Changing the interface of a minibinder for DNA polymerase III subunit chi

We start with a helical minibinder of 94 residues, set against DNA polymerase III subunit chi from an unclassified Rhodobacter. Nothing here is measured: every structure and outcome is a computed prediction.

Target sequence: MGLIMFYQLSHSSTAQTARALLEKSRVAGWQVMVRGTDQPALEALDQALWHGPTDSFLPHGLDTQPHANLQSILLGSGAAPQEYEALMLIDGATFSTSEVARMKRMMILFDGQNEAVLNQARMQWKEVATLGQEAQFWSEASGSWALQQSRPAD

Starting design: MEEEEEEEEEIEKLIAFLAKSNDKDTVNLTIALIKLFFDRIYNVYLKEFGIPREEIDRKIERIRKGLSGMSLIQTLVILFQYLKHLNRRRRRRR

The binder rests on a surface made largely of loops. From its third and fourth helices, I63, L67, I78 and Y82 gather around the target's F57. Binder Y82 and H85 lie against target W50, while binder I73 and Q74, at the other end of helix 4, meet target L70. The binder's first helix brings E12 and I15 up to the target's P66 and H67. We compare each variant with the baseline, the best design so far.

1. Is the V77I variant predicted to bind more strongly than the baseline? No, more weakly. In helix 4, valine lies against target H67, and so does isoleucine, which is one carbon larger. But binder I15 loses that histidine and binder I73 loses target L70, although binder I78 picks up target W50 and Q71. The added bulk seems to shift how the helices sit. We keep valine.

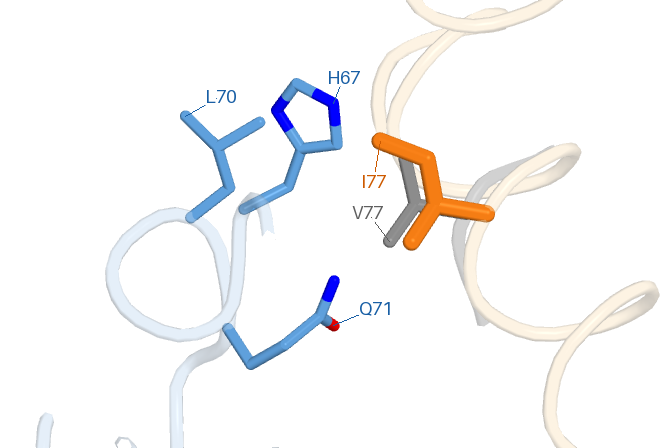
V77I beside target H67, L70 and Q71, with the old side chain in gray, the new one in orange and target residues in blue. These views use one predicted model apiece and draw its polar contacts as dashes; the text follows the consensus of the predictions, so the two can differ.

2. Should we expect Q81L/Y82V to bind better, worse or about the same? Far worse, by prediction. In the baseline's helix 4, Q81 only grazes target W50, Q65, P66 and Q71, whereas Y82 sits against target W50 and F57. The variant has no reliable placement on the target. A short valine probably cannot span those two rings, but we cannot separate the effects of the two changes.

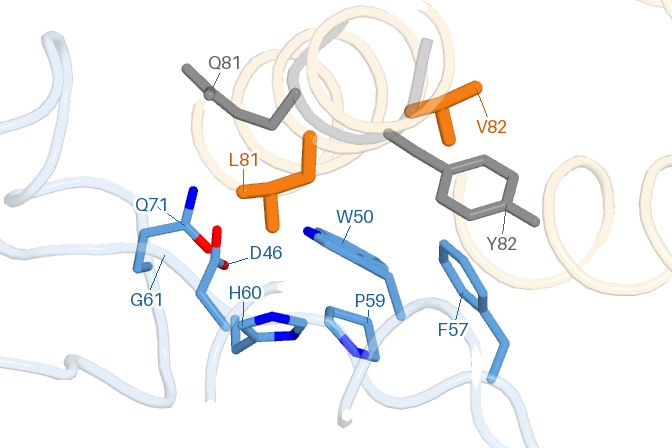
Q81L/Y82V laid onto the baseline's pose, with target residues including W50, F57 and Q71.

3. What does G66E/Y82L do to predicted binding? It reduces it. In helix 3, glycine's backbone hydrogen bond to target R26 gives way to a glutamate salt bridge, plus contact with target F57. Leucine at binder position 82 keeps target W50 but loses F57. Elsewhere, binder K59 and I78 gain contacts while E12, I15 and R62 lose theirs. A new salt bridge, then, does not guarantee a better interface overall.

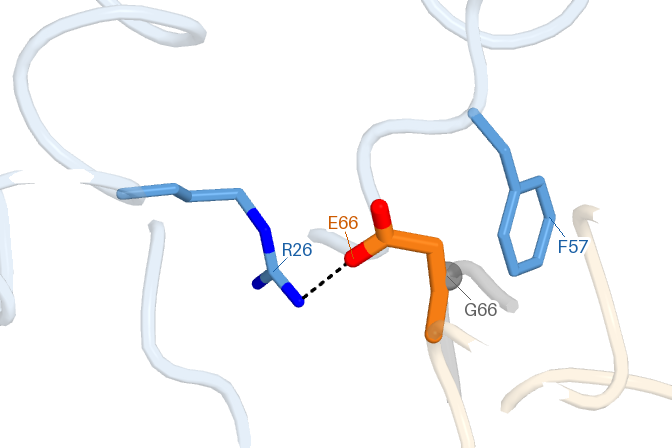
G66E with target R26 and F57.

4. Does I15Y make a stronger binder? No, the prediction is much weaker. The isoleucine in helix 1 leans on target H67, and with tyrosine there the binder's position becomes uncertain. Tyrosine can pair well with histidine, but this spot may lack room for its ring.

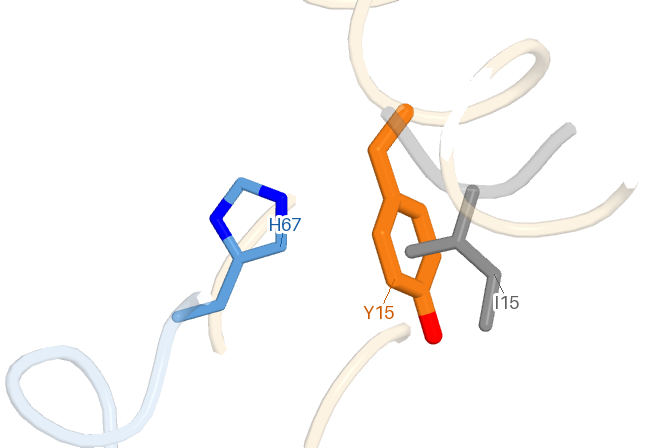
I15Y next to target H67.

5. How about E12W/I63V: better, worse or the same? It is computed to be far worse. Binder E12 normally rests on target P66, and binder I63 on target F57, but the variant yields no dependable arrangement. One change adds bulk and removes a charge in helix 1, and the other trims a hydrophobic side chain in helix 3. Either could be responsible.

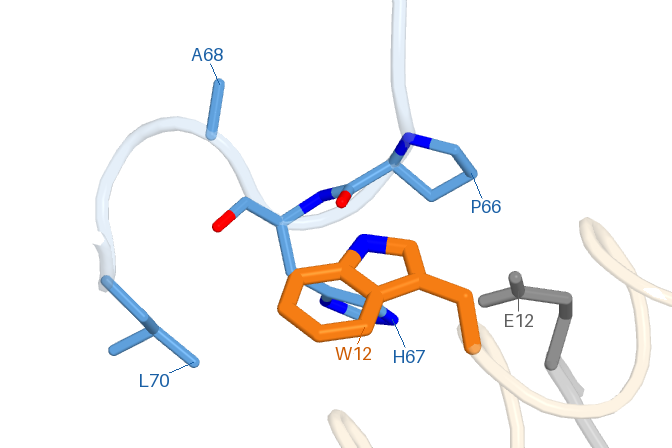
E12W laid onto the baseline's pose, near target P66, H67, A68 and L70.

6. What happens with A16I? Predicted binding falls sharply. This alanine in helix 1 only brushes target H67, yet isoleucine leaves the complex poorly defined. A residue with little contact need not have free space around it, and a branched side chain may crowd the target or the binder's own helices.

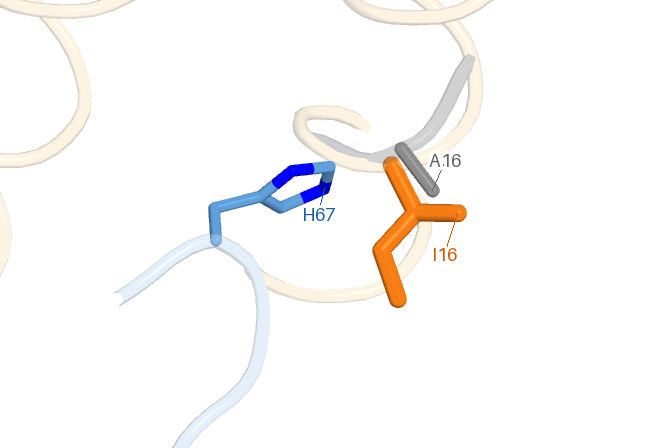
A16I with target H67.

7. Is I63L expected to bind more tightly than the baseline? No, far less tightly. Isoleucine in helix 3 touches target F57, and the leucine variant cannot be placed with any assurance. The two side chains have the same atoms and differ in where they branch, which suggests that shape matters here beyond hydrophobicity.

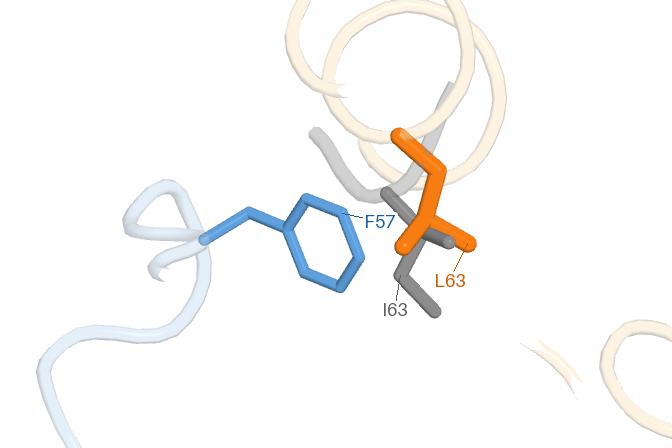
I63L beside target F57.

8. Where would you put K84F: above, below or level with the baseline? The prediction puts it far below. The lysine in helix 4 forms a hydrogen bond with target Q65, which a phenylalanine side chain cannot replace. That loss is a plausible cause, though there is no trustworthy pose in which to check it.

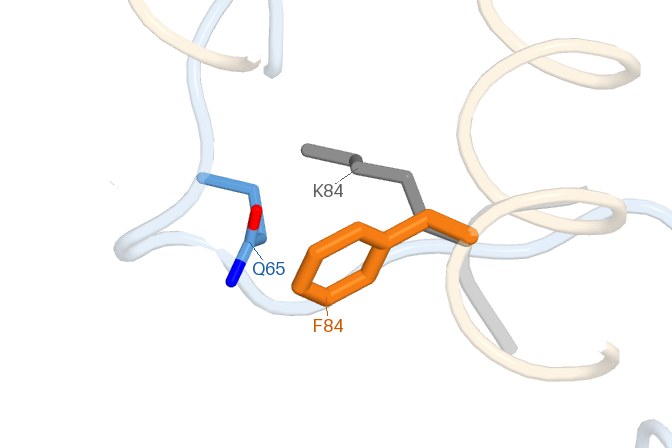
K84F overlaid on the baseline's pose, with target Q65.

9. What is the effect of Y82R? A large drop in modelled binding. Tyrosine's contacts with target W50 and F57 give way to an unsettled complex. Arginine is long, but also charged and flexible. Valine and leucine here appeared in poorer variants too, so this single change strengthens the inference that the two target rings favor an aromatic partner.

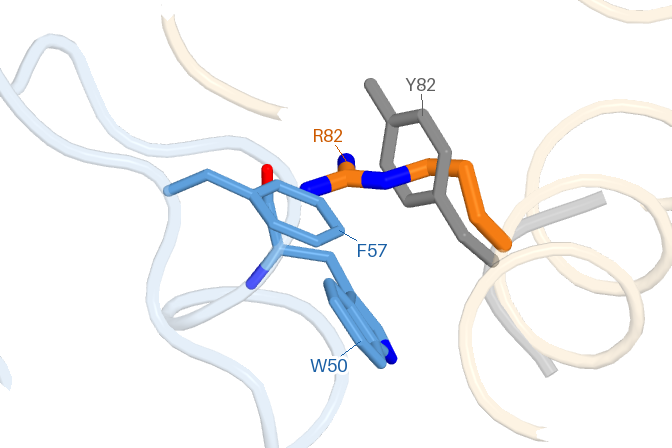
Y82R laid onto the baseline's pose, with target W50 and F57.

10. Does Q74Y/R92L strengthen predicted binding? No, it weakens it greatly. Early in helix 4, Q74 lies against target L70 and hydrogen bonds to its backbone, while R92, at the far end, scarcely reaches target Q47. No clear binding mode emerges for the variant. The glutamine has more to lose, but neither change is tested alone.

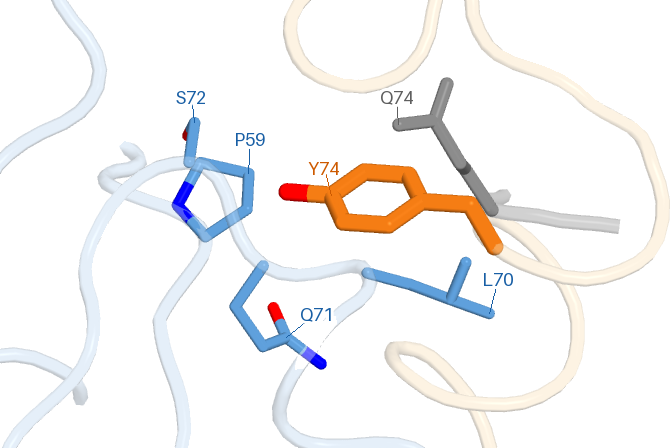
Q74Y among target P59, L70, Q71 and S72.

11. Is L67E/M70F better, worse or no different? Much worse, as computed. Binder L67 in helix 3 meets target F57, and binder M70 in the following loop meets target P59. Where the variant sits is unclear. A charge beside F57 may be costly to bury, and a rigid ring may fit less readily than flexible methionine.

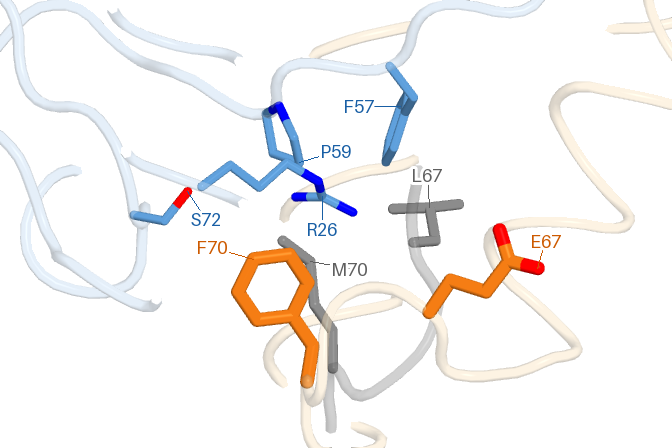
L67E/M70F with target R26, F57, P59 and S72.

12. What comes of E12F? A steep reduction in predicted binding. Glutamate lies against target P66, and although aromatic rings often stack on proline, this variant finds no convincing seat. Both variants with an aromatic residue at binder position 12 fare badly, suggesting a preference for something polar and flexible.

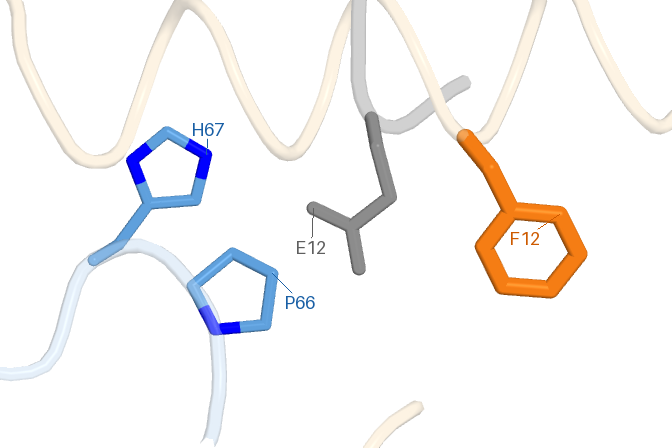
E12F overlaid on the baseline's pose, beside target P66 and H67.

13. Is the H85Y variant a stronger binder than the baseline? Yes, it is predicted to be stronger. Histidine in helix 4 contacts target Q47 and W50. Tyrosine keeps both and also reaches target H51, resting against it and forming a hydrogen bond. The longer aromatic side chain, with its hydroxyl tip, appears to suit this partly aromatic, partly polar patch. H85Y joins the baseline.

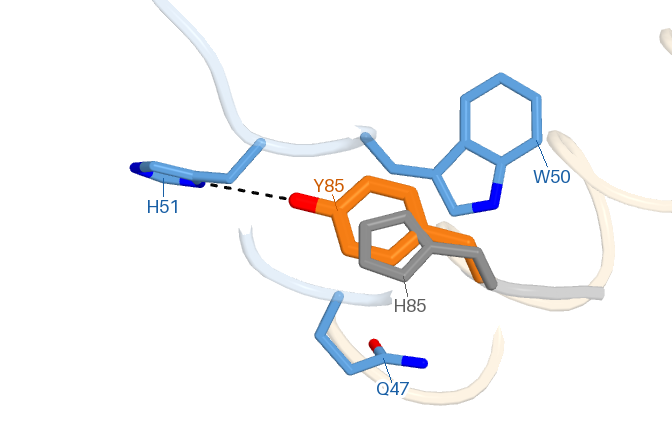
H85Y with target Q47, W50 and H51.

14. With binder Y85 in place, is V77I better, worse or the same? Far worse, by prediction. Either side chain touches target H67, but with isoleucine binder E12 loses a hydrogen bond that it makes to H67 in this baseline. Binder I73 and Q74 also lose their packing against target L70. On both backgrounds, the extra carbon seems to displace neighboring contacts.

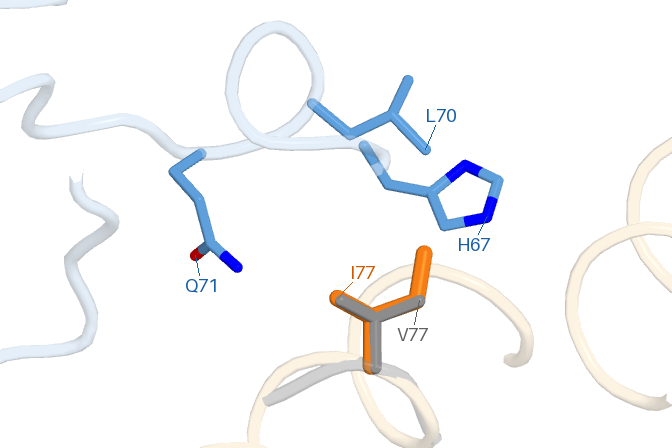
V77I near target H67, L70 and Q71.

15. What is the outcome of R62K/G66P? Modelled binding drops a long way. In the baseline's helix 3, R62 lies along target D55 and S56 and hydrogen bonds to the D55 backbone, whereas lysine touches T54 and D55 without that bond. Proline reaches target F57 and P59 but loses glycine's backbone bond to target R26. The bond from binder E12 to target H67 also disappears. Lost hydrogen bonds and proline's tendency to distort helices may both contribute.

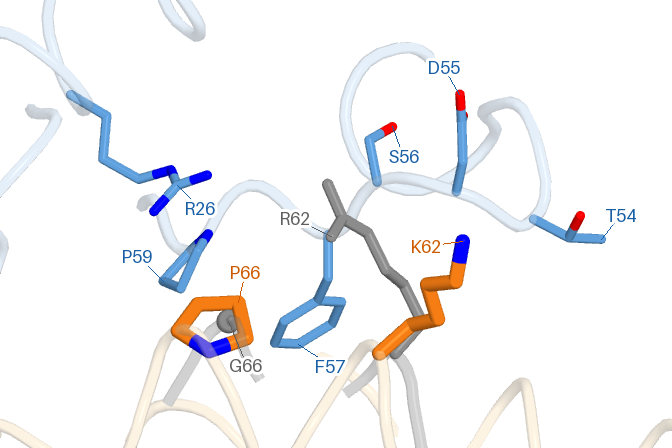
R62K/G66P with target R26, T54, D55, S56, F57 and P59.

16. Is R62A/G66A expected to bind more strongly than the baseline? Yes, more strongly. Binder A62 gives up arginine's hydrogen bond but stays against target D55 and S56. Binder A66 keeps the backbone bond to target R26 and, unlike glycine, touches target F57 and P59. Binder E55 now hydrogen bonds to target T54, while binder K59 rests on T54 and bonds to the backbone of target P53. Small, helix-favoring alanines may let helix 3 settle closer to this loop, though the credit belongs to the pair. Both are carried forward.

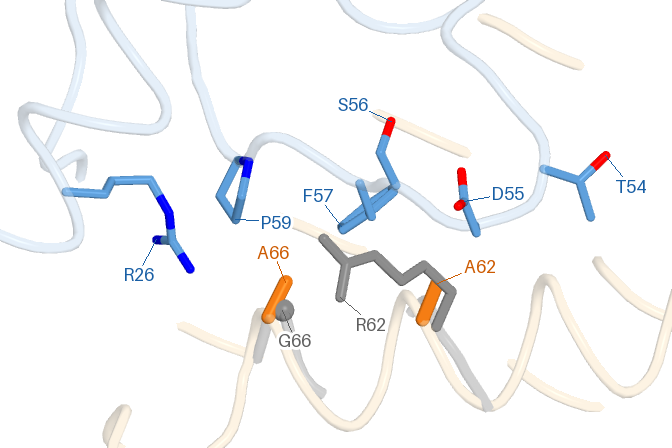
R62A/G66A with target R26, T54, D55, S56, F57 and P59.

17. Would you call L67N better, worse or the same? The prediction is far worse. Leucine in helix 3 helps cover target F57, and with asparagine the binder has no well-defined position. Asparagine is similar in size but polar. Together with the earlier variant carrying glutamate here, this suggests that the position needs a hydrophobic side chain.

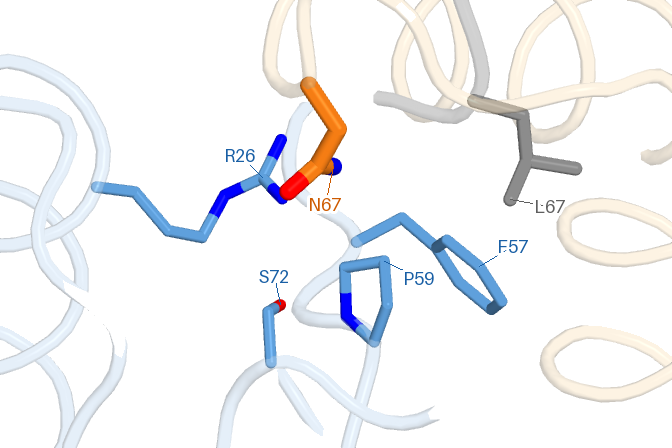
L67N laid onto the baseline's pose, with target R26, F57, P59 and S72.

The best design overall is R62A/G66A/H85Y, which has a confidently modelled interface and is predicted to bind far better than the starting design.

Final design: MEEEEEEEEEIEKLIAFLAKSNDKDTVNLTIALIKLFFDRIYNVYLKEFGIPREEIDRKIEAIRKALSGMSLIQTLVILFQYLKYLNRRRRRRR

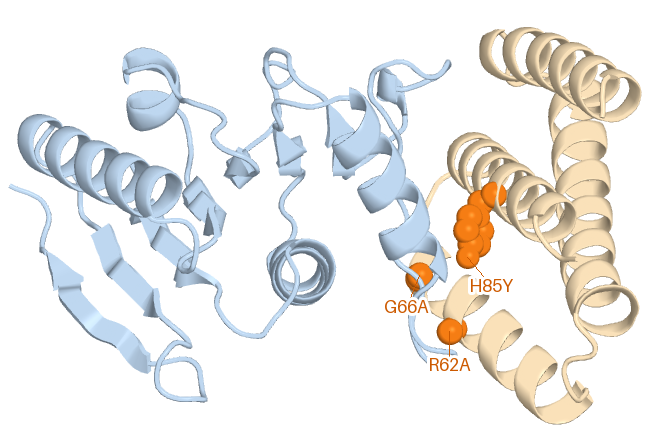
The final complex, with the target in pale blue, the binder in pale orange and the side chains of R62A/G66A/H85Y as orange spheres.

So what does this target want from a binder? The predictions favor a closely fitted hydrophobic surface around target F57 and P59, supplied by binder I63, L67, M70 and I78. They favor tyrosines at binder positions 82 and 85, the first spanning target W50 and F57 and the second spanning target Q47, W50 and H51. In helix 3 they favor the alanine pair at 62 and 66, with the backbone bond to target R26 intact and binder E55 and K59 reaching the loop around target T54. Binder E12, Q74 and K84 are best left polar, to hydrogen bond with target H67, the L70 backbone and Q65 respectively.

The predictions argue against added bulk at binder positions 12, 15, 16 and 77, around target P66 and H67, and against an aromatic ring in place of binder K84. Next to target F57, they disfavor a polar residue at binder position 67, arginine at 82, and even the change in branching from isoleucine to leucine at 63.